A nanobody against the B5 domain of phenylalanine--tRNA ligase

The starting design is a 118-residue nanobody that lies across the β-strands of its target, the B5 domain of the phenylalanine--tRNA ligase beta subunit from Chlorobium chlorochromatii. All structures and binding changes described here are computed, not measured.

Target: ADLQLLALRPERTNKLLGTALSGEQMVELLERIGFRCVEQTTEQLLFAVPSFRVDVTAEIDLIEEVARLYGYNAIES

Starting nanobody: EVQLVESGGGLVQPGRSLTLSCAASGFTISDDIMGWYRQAPGKQRELVAAIVGDSTRYADSVKGRFTISRDNAKNSIYLQMNSLRPEDTALYYCARIIERLRGFSRVWGQGTQVTVSS

The two are predicted to dock like this:
């Protein structure tokens, strides 16, 4: 099993997605699908990536997951 | 009994280098998330660097100057600190970062002091 560490920057994520999510909200979204937050600061979130998620290897991959989870929540009404 | 013993701290001038060591006993480090944290007087303990397998990550304030590494044969991790600055002054702790049902917990060493002063 090849556990990896990836950092996610909330400010950059929001800039790319056009969102205003807090770091805490990003942690909550990503933890629903198996990413585990190891450390949280105002500037970055450190995640442990489950070994079976071989498709997640860079920050942009985490940003895409945030986008998908946020988009599904935004569609619901 | 799980123990982490840090060494290598000291008083150094700005711009110099130090290598910190952390020897682990009671568990094998090869598959664990291990980290270096630091705590300056009056501040909260902060993550400096983390390693698991071949994956490493660094706090922005030390990226490019500090390098975390692991030696499985010696069951130890290291922190190479280059271009030290007065703001790097802190008590440095080794940590084993353990996944729990709810988040992570840490087993800490005793700490080793690094003081950067002219």
């Amino acid at each position: 099993a090849d556990l990896q560490l990836l950092a996610l920057r909330p400010e950059r994520t929001n800039k790319l997605l056009g969102t205003a999510l807090s770091g805490e909200q990003m942690v909550e979204l990503l933890e629903r699908i198996g990413f585990r937050c190891v450390e949280q600061t105002t500037e970055q979130l450190l995640f442990a990536v489950p070994s079976f998620r071989v498709d997640v290897t860079a920050e942009i991959d985490l940003i895409e997951e945030v986008a998908r989870l946020y988009g599904y929540n935004a569609i619901e009404s | 009994e799980v123990q982490l013993v840090e060494s290598g701290g000291g008083l150094v001038q700005p711009g110099r280098s130090l290598t910190l060591s952390c020897a682990a006993s009671g568990f094998t480090i090869s598959d664990d998330i291990m980290g270096w944290y630091r705590q300056a007087p009056g501040k909260q303990r902060e993550l400096v660097a983390a390693i698991v397998g071949d994956s490493t990550r660094y706090a922005d304030s030390v990226k490019g100057r500090f390098t975390i590494s692991r030696d499985n044969a010696k069951n130890s991790i290291y922190l190479q600190m280059n271009s030290l600055r007065p703001e790097d002054t802190a008590l440095y702790y080794c940590a084993r970062i353990i996944e729990r049902l709810r988040g992570f917990s840490r087993v800490w060493g005793q700490g080793t002091q690094v003081t950067v002063s002219s």

Numbering is sequential along each chain, with no antibody scheme. On one side, binder I33 in CDR1 and V52, S55 and R57 in CDR2 cover target residues L3 to L6. On the other, CDR3 runs along target R36, C37 and V38, while binder framework residues Y37 and L47 meet target E39. Each mutant is made from, and compared with, the best design so far, called the parent sequence.

I to F at position 97, in CDR3, is predicted to bind more tightly. Both side chains rest on target V38, and the broader ring probably covers the valine better. A backbone hydrogen bond from binder Y58 to target Q44 disappears, but the mutation is carried forward.

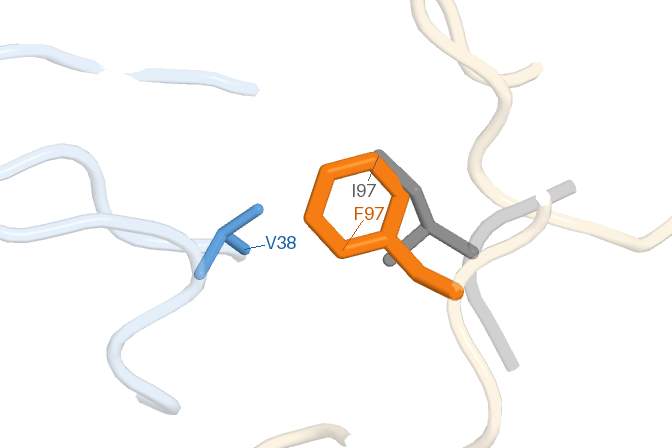
I to F at position 97 beside target V38, with the old side chain gray, the new one orange and the target blue. Only one of the repeated predictions is pictured each time, with dashes for its possible hydrogen bonds; only those that persist from model to model count as bonds in the text.

R to I at position 106, in CDR3, is strongly disfavored by the calculation. The arginine hydrogen-bonds to the backbone of target V38 and forms a salt bridge with target E39. Isoleucine can do neither, which likely explains why the mutant cannot be placed reliably on the target.

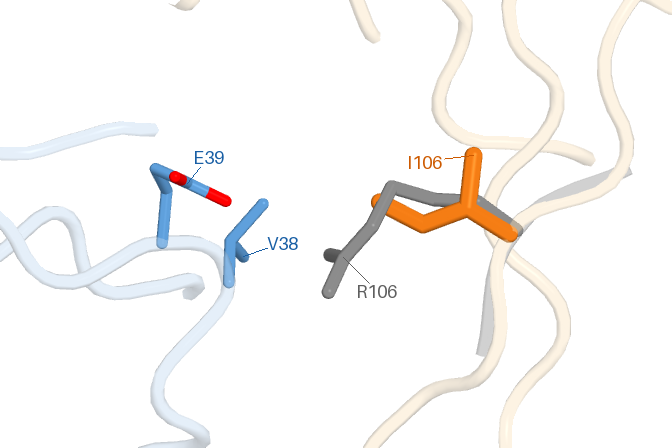
R to I at position 106, overlaid on the parent pose, with target V38 and E39.

With E to H at position 99, in CDR3, predicted binding is much weaker. Histidine still lies against target R36, without the salt bridge. Binder R100 and G103 also lose their backbone hydrogen bonds to that arginine, and binder S55 stops packing against target Q4. This wider disturbance may matter more than the missing charge.

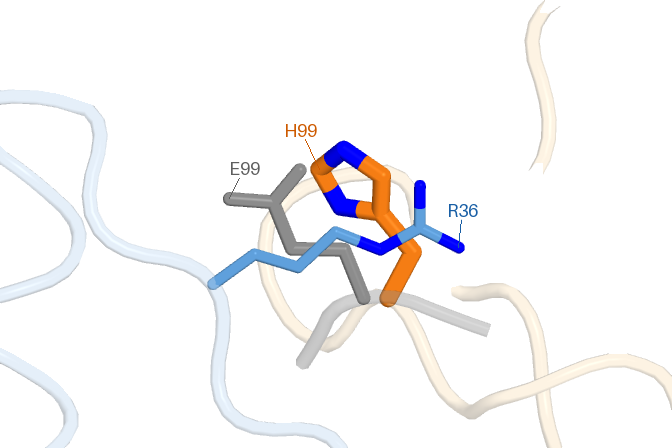
E to H at position 99 near target R36, with the parent overlaid on the mutant pose.

L to V at position 101 leaves predicted binding about the same. Either CDR3 side chain only grazes target R36, so shortening it gives up little. The parent sequence keeps its leucine.

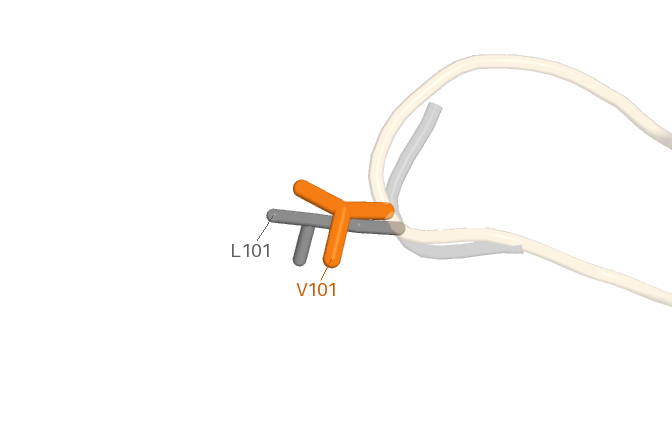
L to V at position 101, with no target residue near enough to be drawn.

A mutant combining S to I at position 30 with F to Y at position 104 is favored by the calculation. Position 30, in CDR1, makes no lasting target contact with either side chain. In CDR3, tyrosine keeps the phenylalanine's contacts with target R36, C37 and V38 and also reaches target A48, while binder G103 loses its backbone hydrogen bond to target R36. The extra reach is a plausible explanation, but neither mutation is tested alone. Both enter the parent sequence.

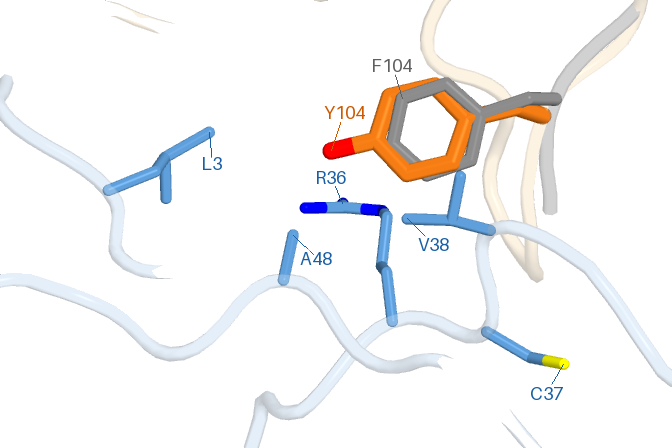
F to Y at position 104, with target L3, R36, C37, V38 and A48.

R to S at position 102, in CDR3, is predicted to be harmless but no help. The arginine merely brushes target E28 and E31, in a helix, whereas serine hydrogen-bonds to E31. That bond may offset the loss of a loose charge attraction. The arginine stays.

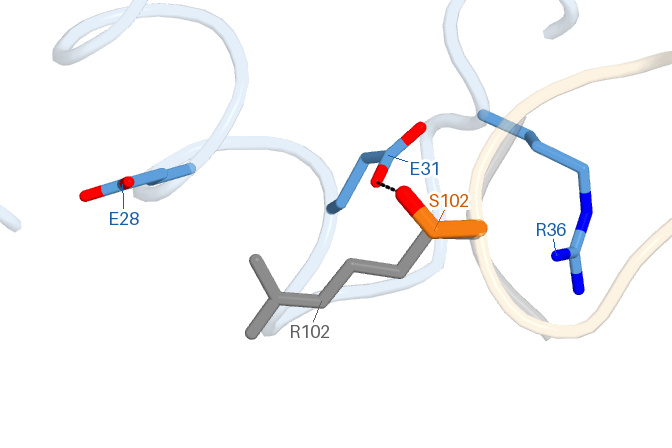
R to S at position 102, with target E28, E31 and R36.

For Y to I at position 104, the predicted effect is strongly negative. Tyrosine spans target R36, C37, V38 and A48, and with isoleucine no convincing arrangement of the complex emerges. Hydrophobicity alone seems insufficient here, perhaps because a short, branched side chain cannot cover the same surface as a flat ring.

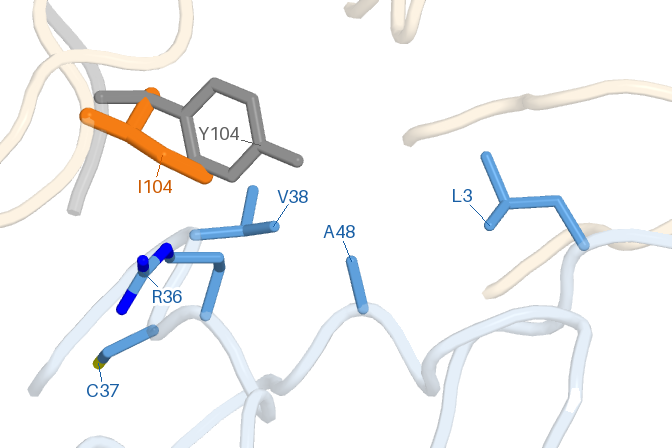
Y to I at position 104 among target L3, R36, C37, V38 and A48.

F to M at position 97 is predicted to bind more weakly. Methionine still touches target V38, but the backbone hydrogen bond that binder G103 now makes to target E31 in the parent sequence is lost. A rigid ring may support the loop better than a flexible chain does.

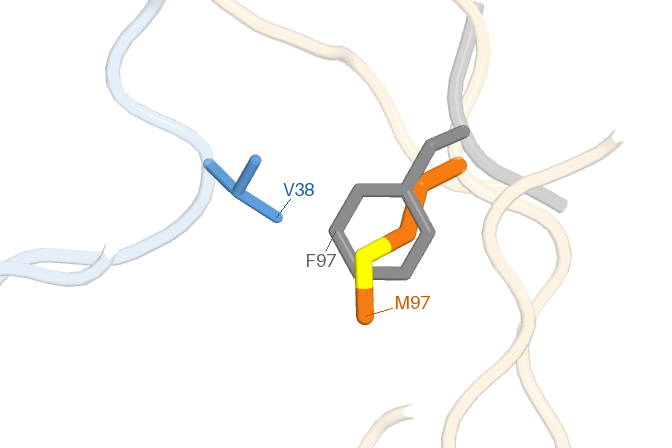
F to M at position 97 beside target V38.

The calculation disfavors R to G at position 102. The arginine's glancing contacts with target E28 and E31 give way to an equally faint one with target R36. Nearby, binder G103 loses its bond to target E31, and binder Y104 loses contact with target C37 and A48. Since serine is tolerated here, the likely trouble is glycine's extra backbone freedom.

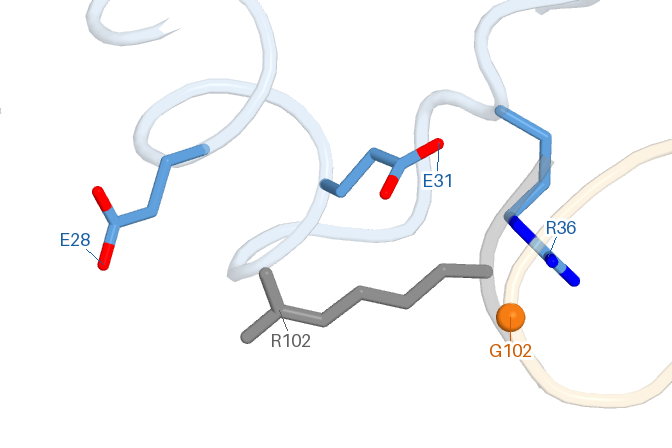
R to G at position 102, with target E28, E31 and R36.

I to W at position 33, in CDR1, is predicted to be very harmful. In the parent sequence the isoleucine fits against target L3 and V38, whereas the mutant has no well-defined placement. Tryptophan is probably too bulky for that space.

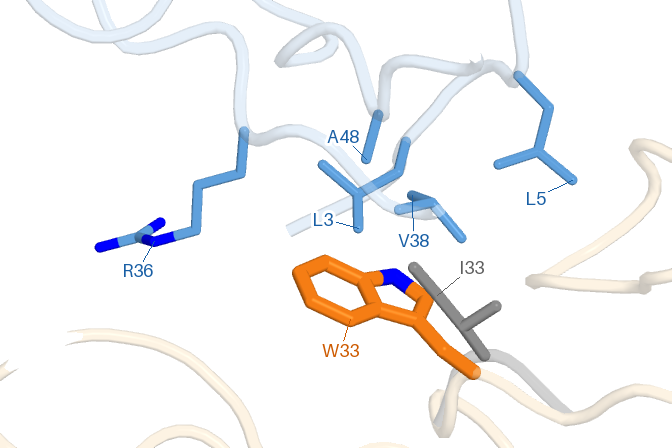
I to W at position 33, overlaid on the parent pose, with target L3, L5, R36, V38 and A48.

G to S at position 103 makes predicted binding far weaker. The glycine's backbone bond to target E31 goes, serine only skims target C37, and binder Y104 loses its own contact with that cysteine. This part of CDR3 may need a conformation, or a close approach, that a side chain hinders.

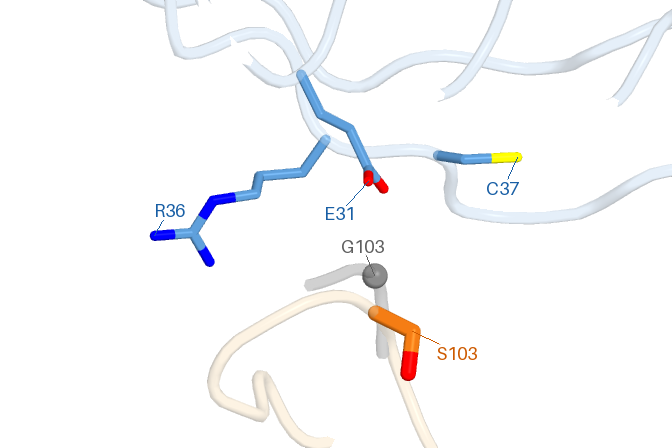
G to S at position 103, with target E31, R36 and C37.

Together, S to Y at position 55 and E to W at position 99 are strongly disfavored by the calculation. The CDR2 serine sits against target Q4 and hydrogen-bonds to the backbone of target L5, while the glutamate pairs with target R36. With two large aromatics in their place, the nanobody finds no dependable position. Either or both could be responsible.

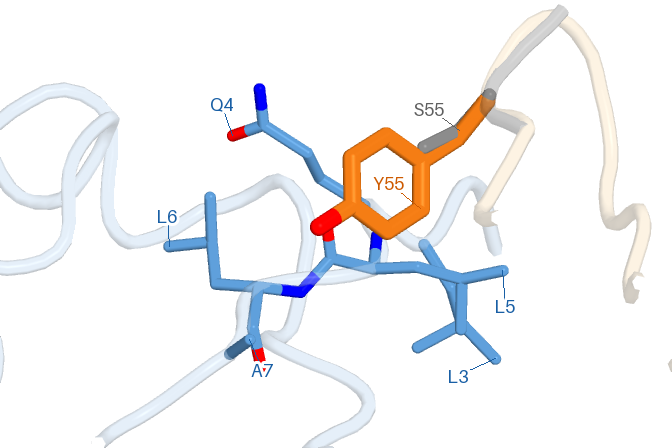
S to Y at position 55, overlaid on the parent pose, with target L3 through A7.

Y to H at position 104 is predicted to bind much more weakly. Where tyrosine covers target R36, C37, V38 and A48, histidine yields no trustworthy model of the interface. A ring alone is evidently not enough, and this one may be too small and polar.

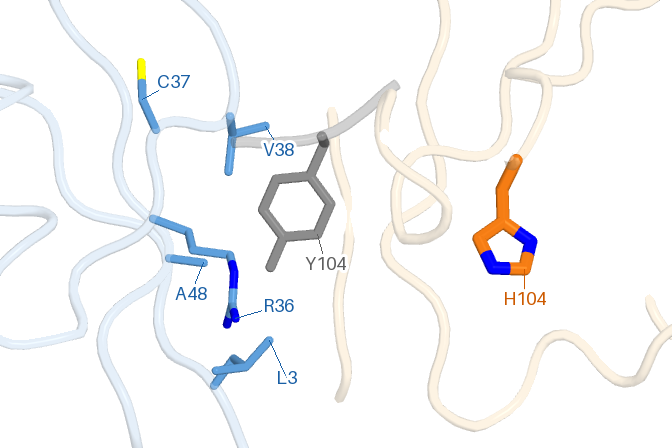
Y to H at position 104, overlaid on the parent pose, with target L3, R36, C37, V38 and A48.

For R to F at position 57, in CDR2, the predicted effect is positive. In the parent sequence the arginine simply leans on target L5 and L46, with no salt bridge. Phenylalanine keeps both contacts and adds target A7 and Q44, so this largely nonpolar patch appears to suit an uncharged ring. The mutation joins the parent sequence.

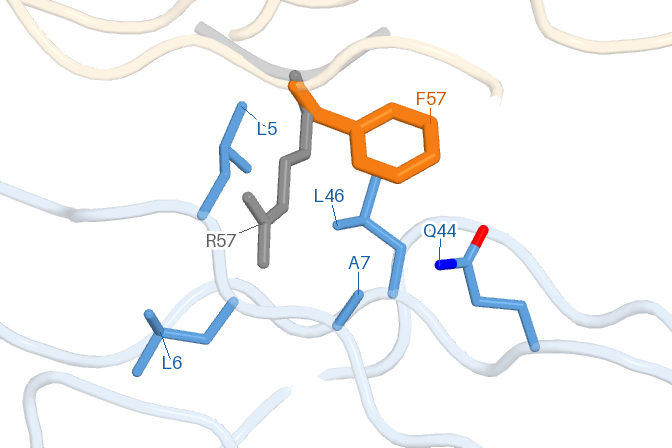
R to F at position 57, with target L5, L6, A7, Q44 and L46.

Predicted binding is far weaker with F to V at position 97. Valine scarcely reaches target V38, on which the ring rests. Binder G103 also loses its bond to target E31, and binder Y104 its contact with target A48. Taken with isoleucine and methionine, this suggests that the position needs a large, rigid side chain.

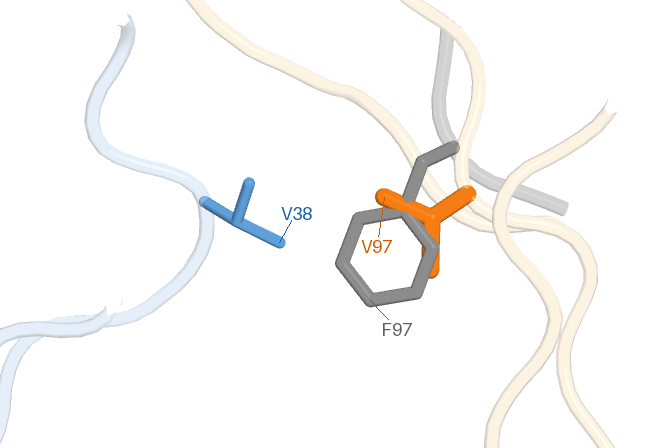
F to V at position 97 beside target V38.

E to A at position 99 is predicted to be roughly neutral. Alanine still contacts target R36, although the salt bridge is gone, as are the hydrogen bonds from binder Y37 to target E39 and from the binder L101 backbone to target R36. The salt bridge therefore looks dispensable, and histidine's penalty more likely reflects poor accommodation of its ring. The glutamate is retained.

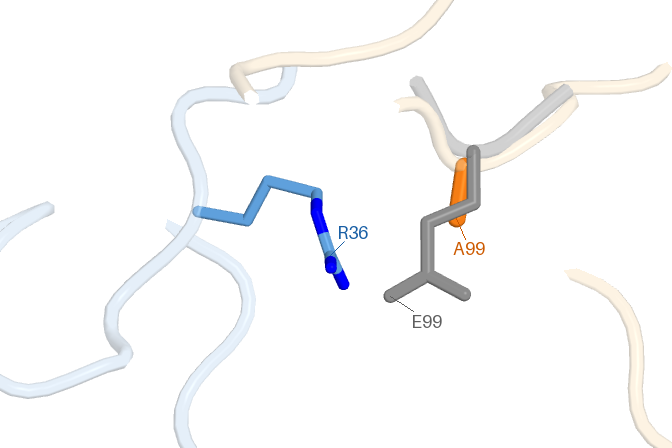
E to A at position 99 beside target R36.

Pairing I to F at position 33 with Y to W at position 104 is predicted to be harmful. Position 33 trades target L3 for target L5 and V38. Tryptophan picks up target L3 but gives up target C37, and binder G103 loses its bond to target E31. The larger side chains may compete for the same surface, though the cost cannot be assigned to either.

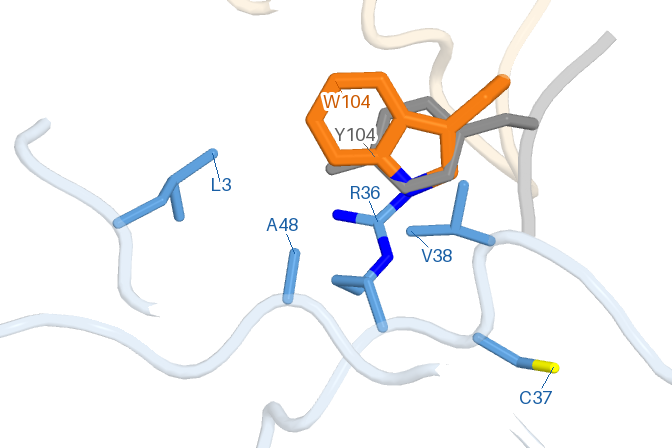
Y to W at position 104 among target L3, R36, C37, V38 and A48.

V to T at position 52, in CDR2, gives weaker predicted binding. Threonine has nearly the same shape and still meets target L3 and L5, but binder I33 loses its contact with target L3. Placing a hydroxyl against two leucines is probably unfavorable, and the valine stays.

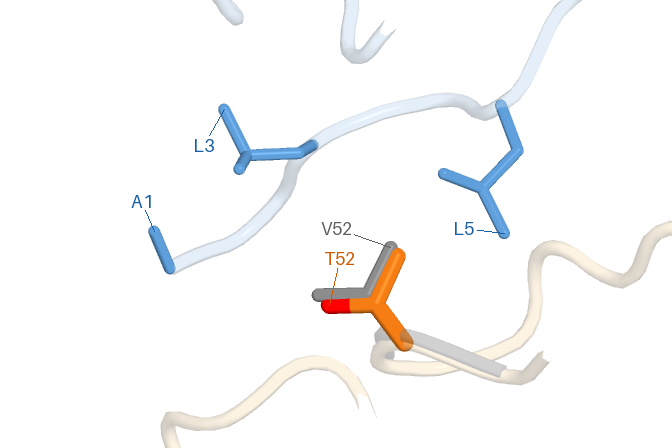
V to T at position 52, with target A1, L3 and L5.

The best design carries S to I at position 30, R to F at position 57, I to F at position 97 and F to Y at position 104. It is predicted to bind much more tightly than the starting design, and its interface is modelled with confidence.

Final nanobody: EVQLVESGGGLVQPGRSLTLSCAASGFTIIDDIMGWYRQAPGKQRELVAAIVGDSTFYADSVKGRFTISRDNAKNSIYLQMNSLRPEDTALYYCARFIERLRGYSRVWGQGTQVTVSS

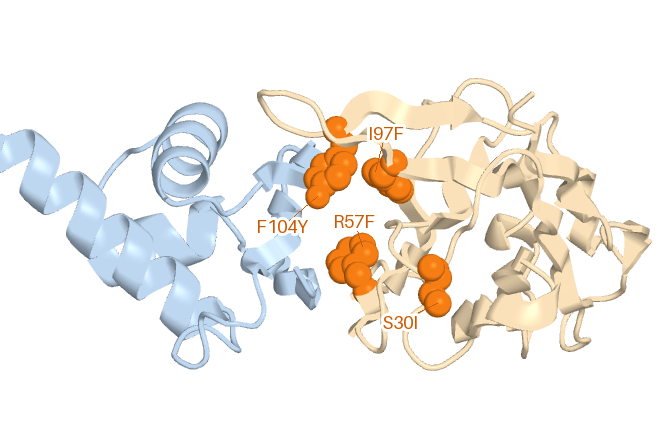
The final complex, with the target pale blue, the binder pale orange and side chains that differ from the start as orange spheres.

The predictions favor a binder that lays well-sized aromatic rings on this target's strands: phenylalanine at 57 over target L5, A7, Q44 and L46, phenylalanine at 97 on target V38, and tyrosine at 104 across target R36 to V38 and A48. Beside target L3 and L5 they favor modest aliphatic side chains, isoleucine at 33 and valine at 52. They also favor keeping two polar anchors, binder R106 against target E39 and the V38 backbone, and the backbone of binder G103 against target E31.

There is some freedom in CDR3, where alanine at 99, valine at 101 and serine at 102 are each predicted to be harmless. The calculations argue against histidine at 99, glycine at 102, serine at 103, isoleucine at 106, smaller or nonaromatic residues at 97 and 104, tryptophan at 33 and a hydroxyl at 52.